Q: The target is subunit 31 of Mediator, the RNA polymerase II transcription coactivator, from Galdieria, and the binder is a nanobody.

Target: MEHSPITEKERFELELELLESFANPMYIHYLAQSGLLDDPAFQRYLHYLQYWQRKPYVYYVEFPHALAFLKLLQVESFRQAMKRQEFALMVYQQQVCSEITCNGK

Starting binder: EVQLVESGGGTVQPGGSLRLSCEVSGTIDNILLMGWDRQAPGKQRELVATIYSGGSLEYADSVKGRFAISRDKDKNTVYLEMNNLKPEDTAVYYCDVVQFDPRTRTISLSWGQGTQVTVSS

Predicted structure:
């Protein structure tokens, strides 16, 4: 039925789905190993997604760690470190600890 | 798989204008951005202009106020209007597209073959 570009709602949901994927450090590790984090076009897109840090978009983000990792993804040293599996696993383990134990400290 | 075809390049005098087009065809997933980069001989490839899926625009400082990027809503075509062209704008101009498939979480990057823009007196 619709012959126009995707609806604003569909675009919003697509961007949100991609953004929330960044809450998984092993997905970020995959992107790093595949070379996508080194590509200037994708780096520009990661910068563009930063608008989700502000109102009202921030209110729709279900996994707050996605926004934290998006901020880290703006830093070259983080992008390079995530190429290493041991670093990515360390980040993953710290995230699991935060979700399970750190709320009670 | 997508194909990108740039067109509209050519030779103009300083102060002239050109309009570049990039037509995207093939299996088109959700486009996150479309844009233009350029590369002069012996230089690094540099960003020129980007249009994001949300409609916001980004330009290199060297082209602000002179270049305008736009996208045709009914066609997967992006344009670069280049005005007040200068010799330093001489380069091969490449169209690029970033796409995302949420089912597989696959991100793909595509570039065209480029179109030559020459600004000479």
């Amino acid at each position: 039925m619709e012959h126009s570009p995707i609806t604003e709602k569909e675009r919003f949901e697509l961007e949100l789905e991609l953004l929330e994927s960044f809450a998984n450090p092993m997905y970020i590790h995959y992107l790093a190993q595949s070379g996508l984090l080194d590509d200037p076009a994708f780096q520009r897109y990661l910068h563009y997604l930063q608008y989700w840090q502000r109102k009202p978009y921030v209110y729709y983000v279900e996994f707050p760690h996605a926004l934290a990792f998006l901020k880290l993804l703006q830093v070259e040293s983080f992008r390079q470190a995530m190429k290493r599996q041991e670093f990515a696993l360390m980040v993953y383990q710290q995230q699991v600890c935060s979700e399970i134990t750190c709320n009670g400290k | 798989e997508v194909q990108l075809v740039e067109s509209g390049g050519g030779t103009v005098q300083p102060g002239g204008s050109l309009r570049l087009s990039c037509e995207v065809s093939g299996t088109i997933d959700n486009i996150l951005l479309m844009g233009w980069d350029r590369q002069a001989p012996g230089k690094q490839r540099e960003l020129v202009a980007t249009i994001y899926s949300g409609g916001s625009l980004e330009y290199a400082d060297s082209v602000k106020g002179r270049f305008a990027i736009s996208r045709d809503k009914d066609k997967n075509t992006v344009y670069l209007e280049m005005n007040n062209l200068k010799p330093e704008d001489t380069a091969v101009y490449y169209c690029d597209v970033v796409q995302f498939d949420p089912r597989t979480r696959t991100i793909s990057l595509s570039w065209g073959q480029g179109t030559q823009v020459t600004v000479s007196s």

Where do they meet?

A: On a helical target surface where Leu14, Leu18, Phe42 and Tyr45 lie alongside charged Arg11, Glu17 and Arg44. Numbering is sequential along each chain, not an antibody scheme. All structures and outcomes here are computed rather than measured.

Q: Can a binder mutant with tyrosine 52 to phenylalanine, serine 53 to leucine and arginine 105 to lysine out-bind the start?

A: No, it is predicted to fall far short, so the start remains the working design. Originally, CDR2's Tyr52 and Ser53 hydrogen-bond to target Arg44 and Arg11, and CDR3's Arg105 to target Ser21 and Tyr27. The mutant cannot be placed reliably, leaving the cause unclear.

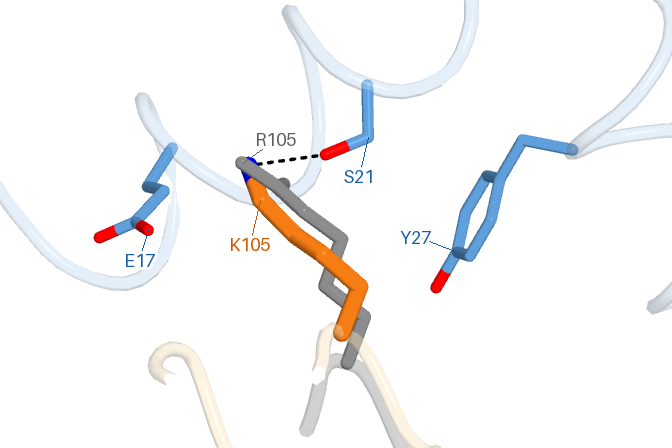
Arginine 105 to lysine, with the old side chain gray, the new one orange and target Glu17, Ser21 and Tyr27 blue. In every panel, a dashed line is a polar contact in that particular model; the text follows the consensus of the predictions, so the two can differ.

Q: What would you expect asparagine 30 to glycine, in CDR1, to do to binding?

A: Probably strengthen it, and it joins the working design. Asn30 rests against target Leu14, which glycine only grazes. Glycine's flexibility may help the loop settle, though the contacts don't establish that.

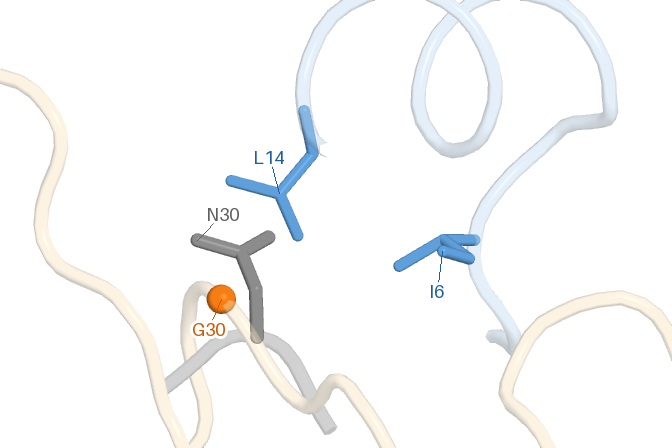
Asparagine 30 to glycine, with target Ile6 and Leu14.

Q: What's the binding outcome of tyrosine 52 to phenylalanine alone?

A: A large predicted reduction, so Tyr52 stays. Both rings lie against target Tyr45 and Tyr48, and phenylalanine also meets Arg44. These contacts don't explain why removing the hydroxyl costs so much here.

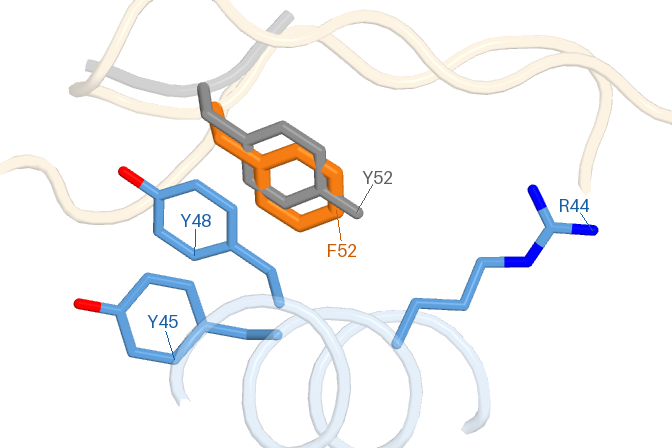
Tyrosine 52 to phenylalanine, with target Arg44, Tyr45 and Tyr48.

Q: Can isoleucine 107 to valine, in CDR3, beat the working design?

A: No, the prediction is a tie, and Ile107 stays. The smaller valine still reaches the target's hydrophobic Leu31, Leu36 and Phe42, and its backbone gains a hydrogen bond to Tyr30. Either branched side chain seems to suit this patch.

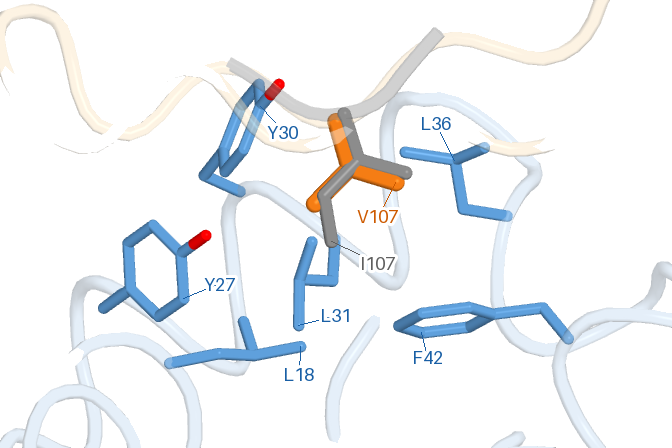
Isoleucine 107 to valine, with target Tyr30, Leu31, Leu36 and Phe42.

Q: What should arginine 105 to lysine do by itself, if anything?

A: Probably nothing to predicted binding, so Arg105 stays. Lysine keeps the salt bridge to target Glu17 and the hydrogen bonds to Ser21 and Tyr27, though not the bond to Glu17's backbone. Another long, positive side chain apparently serves as well.

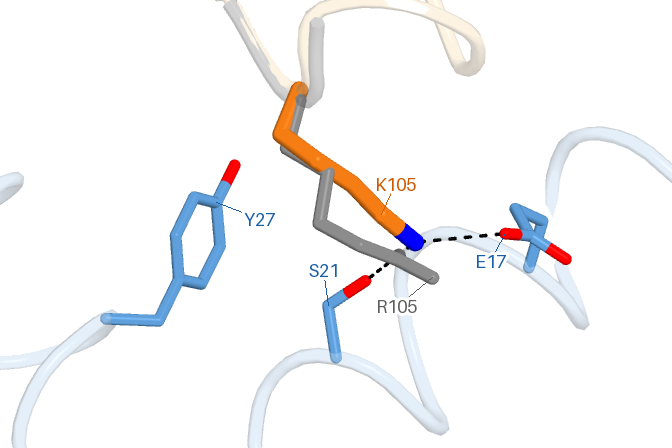
Arginine 105 to lysine, with target Glu17, Ser21 and Tyr27.

Q: What comes of leucine 33 to tyrosine, serine 56 to glycine and phenylalanine 100 to methionine?

A: A large reduction in predicted binding, and none is kept. In CDR1, Tyr33 adds a hydrogen bond to target Phe42's backbone, while in CDR2, Gly56 loses a faint touch on target Tyr48. In CDR3, Met100 retains target Leu14, Glu17 and Leu18, but binder Pro102 leaves Leu14 and Glu17. That loop may shift, though no single substitution can be blamed.

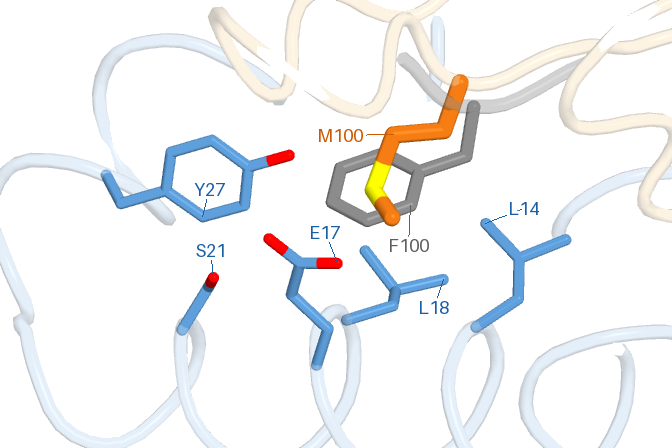
Phenylalanine 100 to methionine, with target Leu14, Glu17 and Leu18.

Q: Can leucine 32 to phenylalanine, phenylalanine 100 to valine and arginine 105 to histidine together out-bind the working design?

A: No, the mutant is predicted to fall far short and is dropped. Binder Leu32 and Phe100 normally cover target Leu14 and Leu18, while Arg105 pairs with target Glu17. Altered shape and lost charge might both hurt, but its placement is too uncertain to tell.

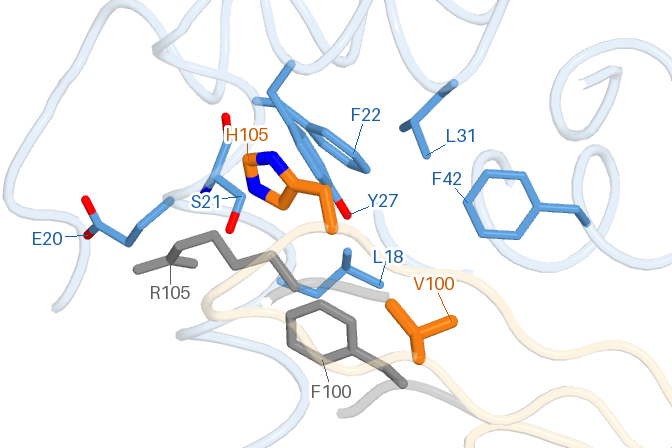
Arginine 105 to histidine and phenylalanine 100 to valine, overlaid on the earlier design's pose, with target Leu18, Ser21 and Tyr27.

Q: What would you expect from tyrosine 52 to phenylalanine, serine 53 to isoleucine and valine 98 to leucine?

A: Stronger predicted binding, and all three enter the working design. Phe52 adds target Arg44, Ile53 reaches target Ile6 as well as Arg11, and CDR3's Leu98 settles against target Phe42 and Tyr45, where valine made only glancing contact. Since Phe52 alone hurts, the gain presumably depends on one or both of its enlarged hydrophobic companions.

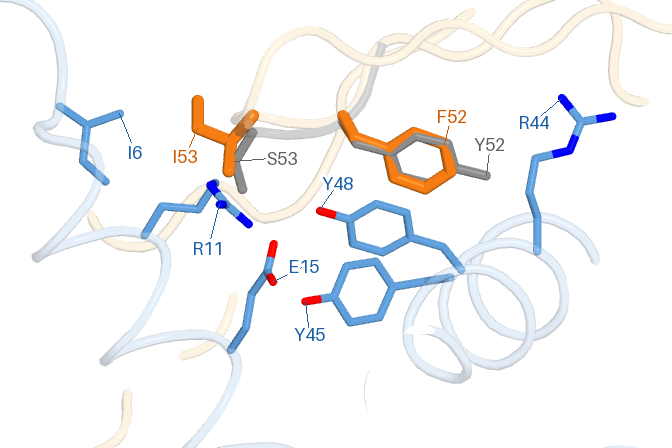
Tyrosine 52 to phenylalanine and serine 53 to isoleucine, with target Ile6, Arg11, Arg44, Tyr45 and Tyr48.

Q: What's the outcome of leucine 32 to methionine, tyrosine 59 to aspartate and arginine 105 to leucine?

A: A reduction in modelled binding, so the working design stands. Met32 loses target Leu14, and nonpolar Leu105 gives up the salt bridge to target Glu17 and the hydrogen bond to Ser21. A new backbone hydrogen bond from CDR2's Asp59 to target Arg44 apparently cannot compensate.

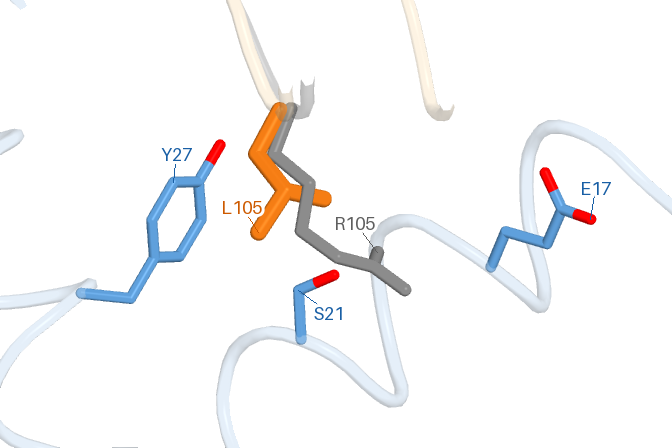
Arginine 105 to leucine, with target Glu17, Ser21 and Tyr27.

Q: Can leucine 33 to isoleucine, tyrosine 59 to proline and arginine 105 to isoleucine beat the working design?

A: No, this mutant falls short in the prediction and is set aside. Ile33 adds target Ala41 and Phe42, while Pro59 has no lasting contact. Ile105 keeps target Tyr27 but loses Glu17 and Ser21, again suggesting that those polar links matter, without isolating them.

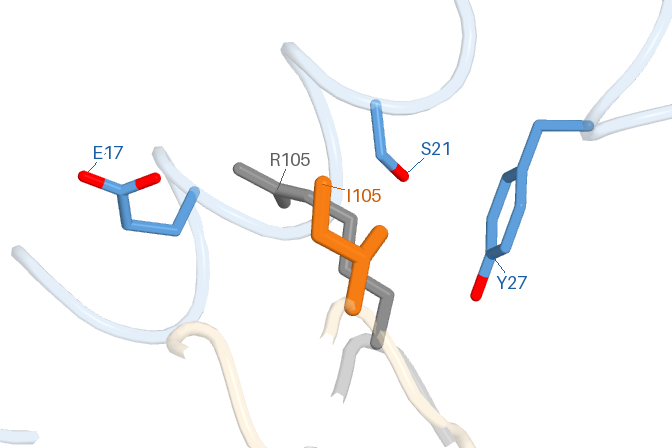
Arginine 105 to isoleucine, with target Glu17, Ser21 and Tyr27.

Q: How would you expect glutamate 58 to aspartate, in CDR2, to affect binding?

A: Probably weaken it, so Glu58 stays. The salt bridge to target Arg44 survives, but binder Thr50 loses its hydrogen bond and contact with that arginine. The shorter acid may draw Arg44 away from Thr50.

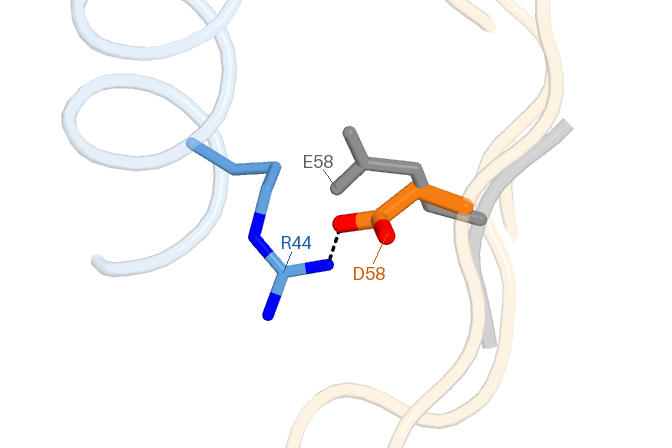
Glutamate 58 to aspartate, with target Arg44.

Q: What's the outcome of arginine 105 to lysine in the current working design?

A: No meaningful shift in predicted binding, and Arg105 remains. Lysine again preserves the links to target Glu17, Ser21 and Tyr27, consistent with charge and reach mattering more than arginine's particular shape.

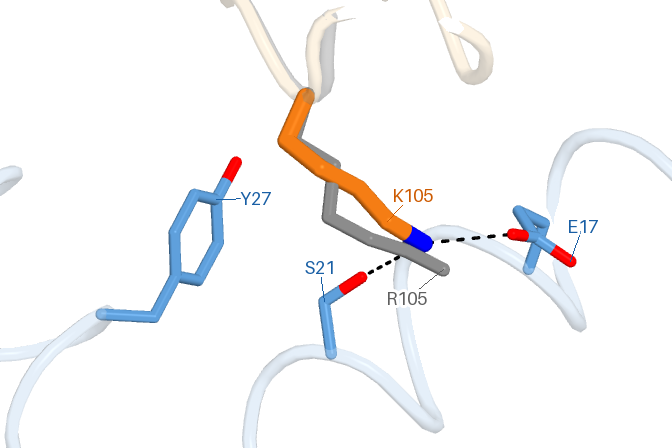
Arginine 105 to lysine, with target Glu17, Ser21 and Tyr27.

Q: Can a mutant with leucine 33 to phenylalanine, glycine 54 to serine and threonine 106 to isoleucine out-bind the working design?

A: Yes, it is predicted to, and all three are carried forward. Phe33 spans target Ala41 as well as Tyr45, Ser54 hydrogen-bonds to target Tyr48, and Ile106 brushes target Tyr30. Binder Ile107 also gains contact and a backbone hydrogen bond with Tyr30. Any of these additions could contribute.

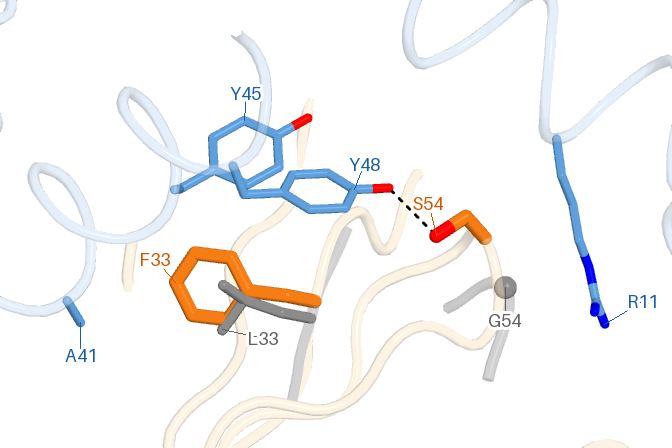
Leucine 33 to phenylalanine and glycine 54 to serine, with target Arg11, Ala41, Tyr45 and Tyr48.

Q: What should isoleucine 53 to leucine, proline 102 to glutamate and leucine 109 to phenylalanine do to binding?

A: They are expected to weaken it greatly, and none is kept. Leu53 loses target Glu15, and Phe109 trades target Leu36 for Ala41. Glu102 puts a negative charge beside target Glu17, so repulsion is a plausible contributor.

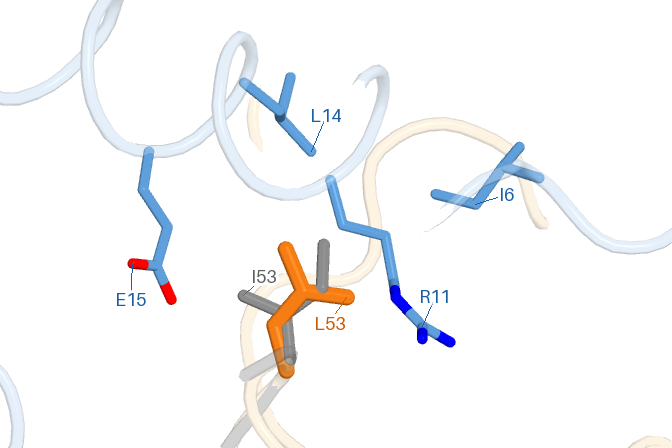
Isoleucine 53 to leucine, with target Ile6, Arg11, Leu14 and Glu15.

Q: What comes of phenylalanine 33 to methionine, phenylalanine 52 to alanine and phenylalanine 100 to valine?

A: A reduction in computed binding, so the rings stay. Met33 holds the same partners, but Ala52 loses target Arg44 and Tyr45, and Val100 loses target Glu17 and Leu18. The smaller side chains probably cover the helices less well.

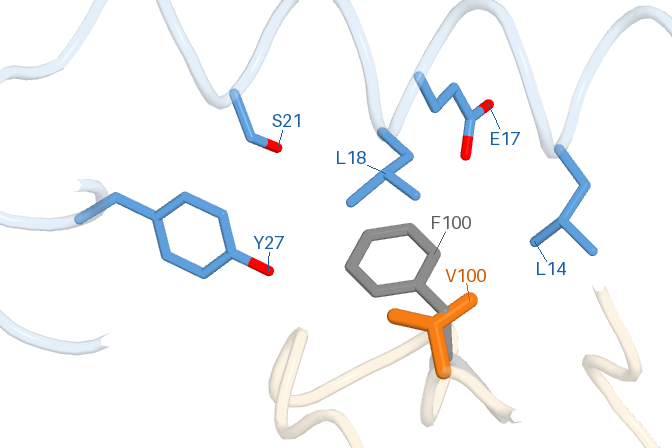
Phenylalanine 100 to valine, with target Leu14, Glu17 and Leu18.

Q: Can proline 102 to isoleucine beat the working design?

A: No, they tie in the prediction, and Pro102 stays. Both residues sit against target Leu14 and Glu17, suggesting that proline's ring is not essential.

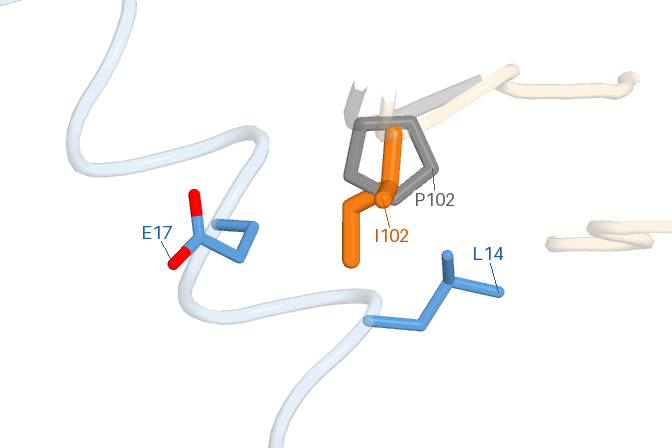
Proline 102 to isoleucine, with target Leu14 and Glu17.

Q: Which design is best overall?

A: The one carrying Gly30, Phe33, Phe52, Ile53, Ser54, Leu98 and Ile106. Its interface is confidently modelled, and it is predicted to bind far better than the start.

Final binder: EVQLVESGGGTVQPGGSLRLSCEVSGTIDGILFMGWDRQAPGKQRELVATIFISGSLEYADSVKGRFAISRDKDKNTVYLEMNNLKPEDTAVYYCDVLQFDPRTRIISLSWGQGTQVTVSS

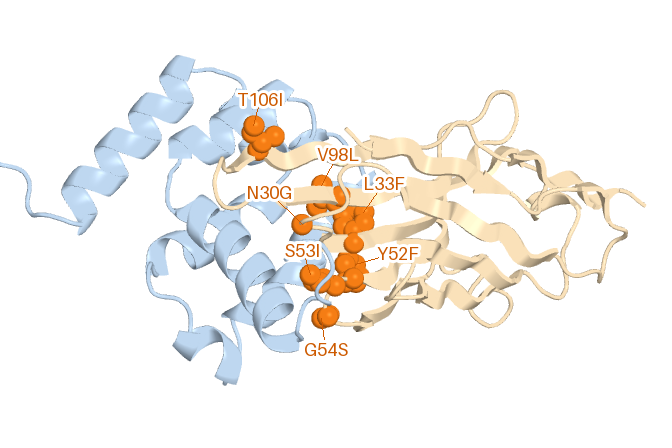
The whole final complex, with the target pale blue, the binder pale orange and side chains that differ from the start as orange spheres.

Q: What does this target want from a binder?

A: The predictions favor broad hydrophobic coverage: binder Leu32 and Phe100 over target Leu14 and Leu18, binder Phe33, Phe52 and Leu98 around target Tyr45, and isoleucine or valine at binder position 107 against target Leu36 and Phe42. Context matters, since Phe52 is favored alongside Ile53 and Leu98 but not alone.

They also favor polar partners: arginine or lysine at binder position 105 for target Glu17 and Ser21, binder Glu58 and Thr50 for target Arg44, and perhaps binder Ser54 for target Tyr48. They argue against shortening the binder's Glu58 and, less certainly because the substitutions come in groups, against shrinking its rings at 52 and 100, removing the charge at 105 or placing an acid at 102.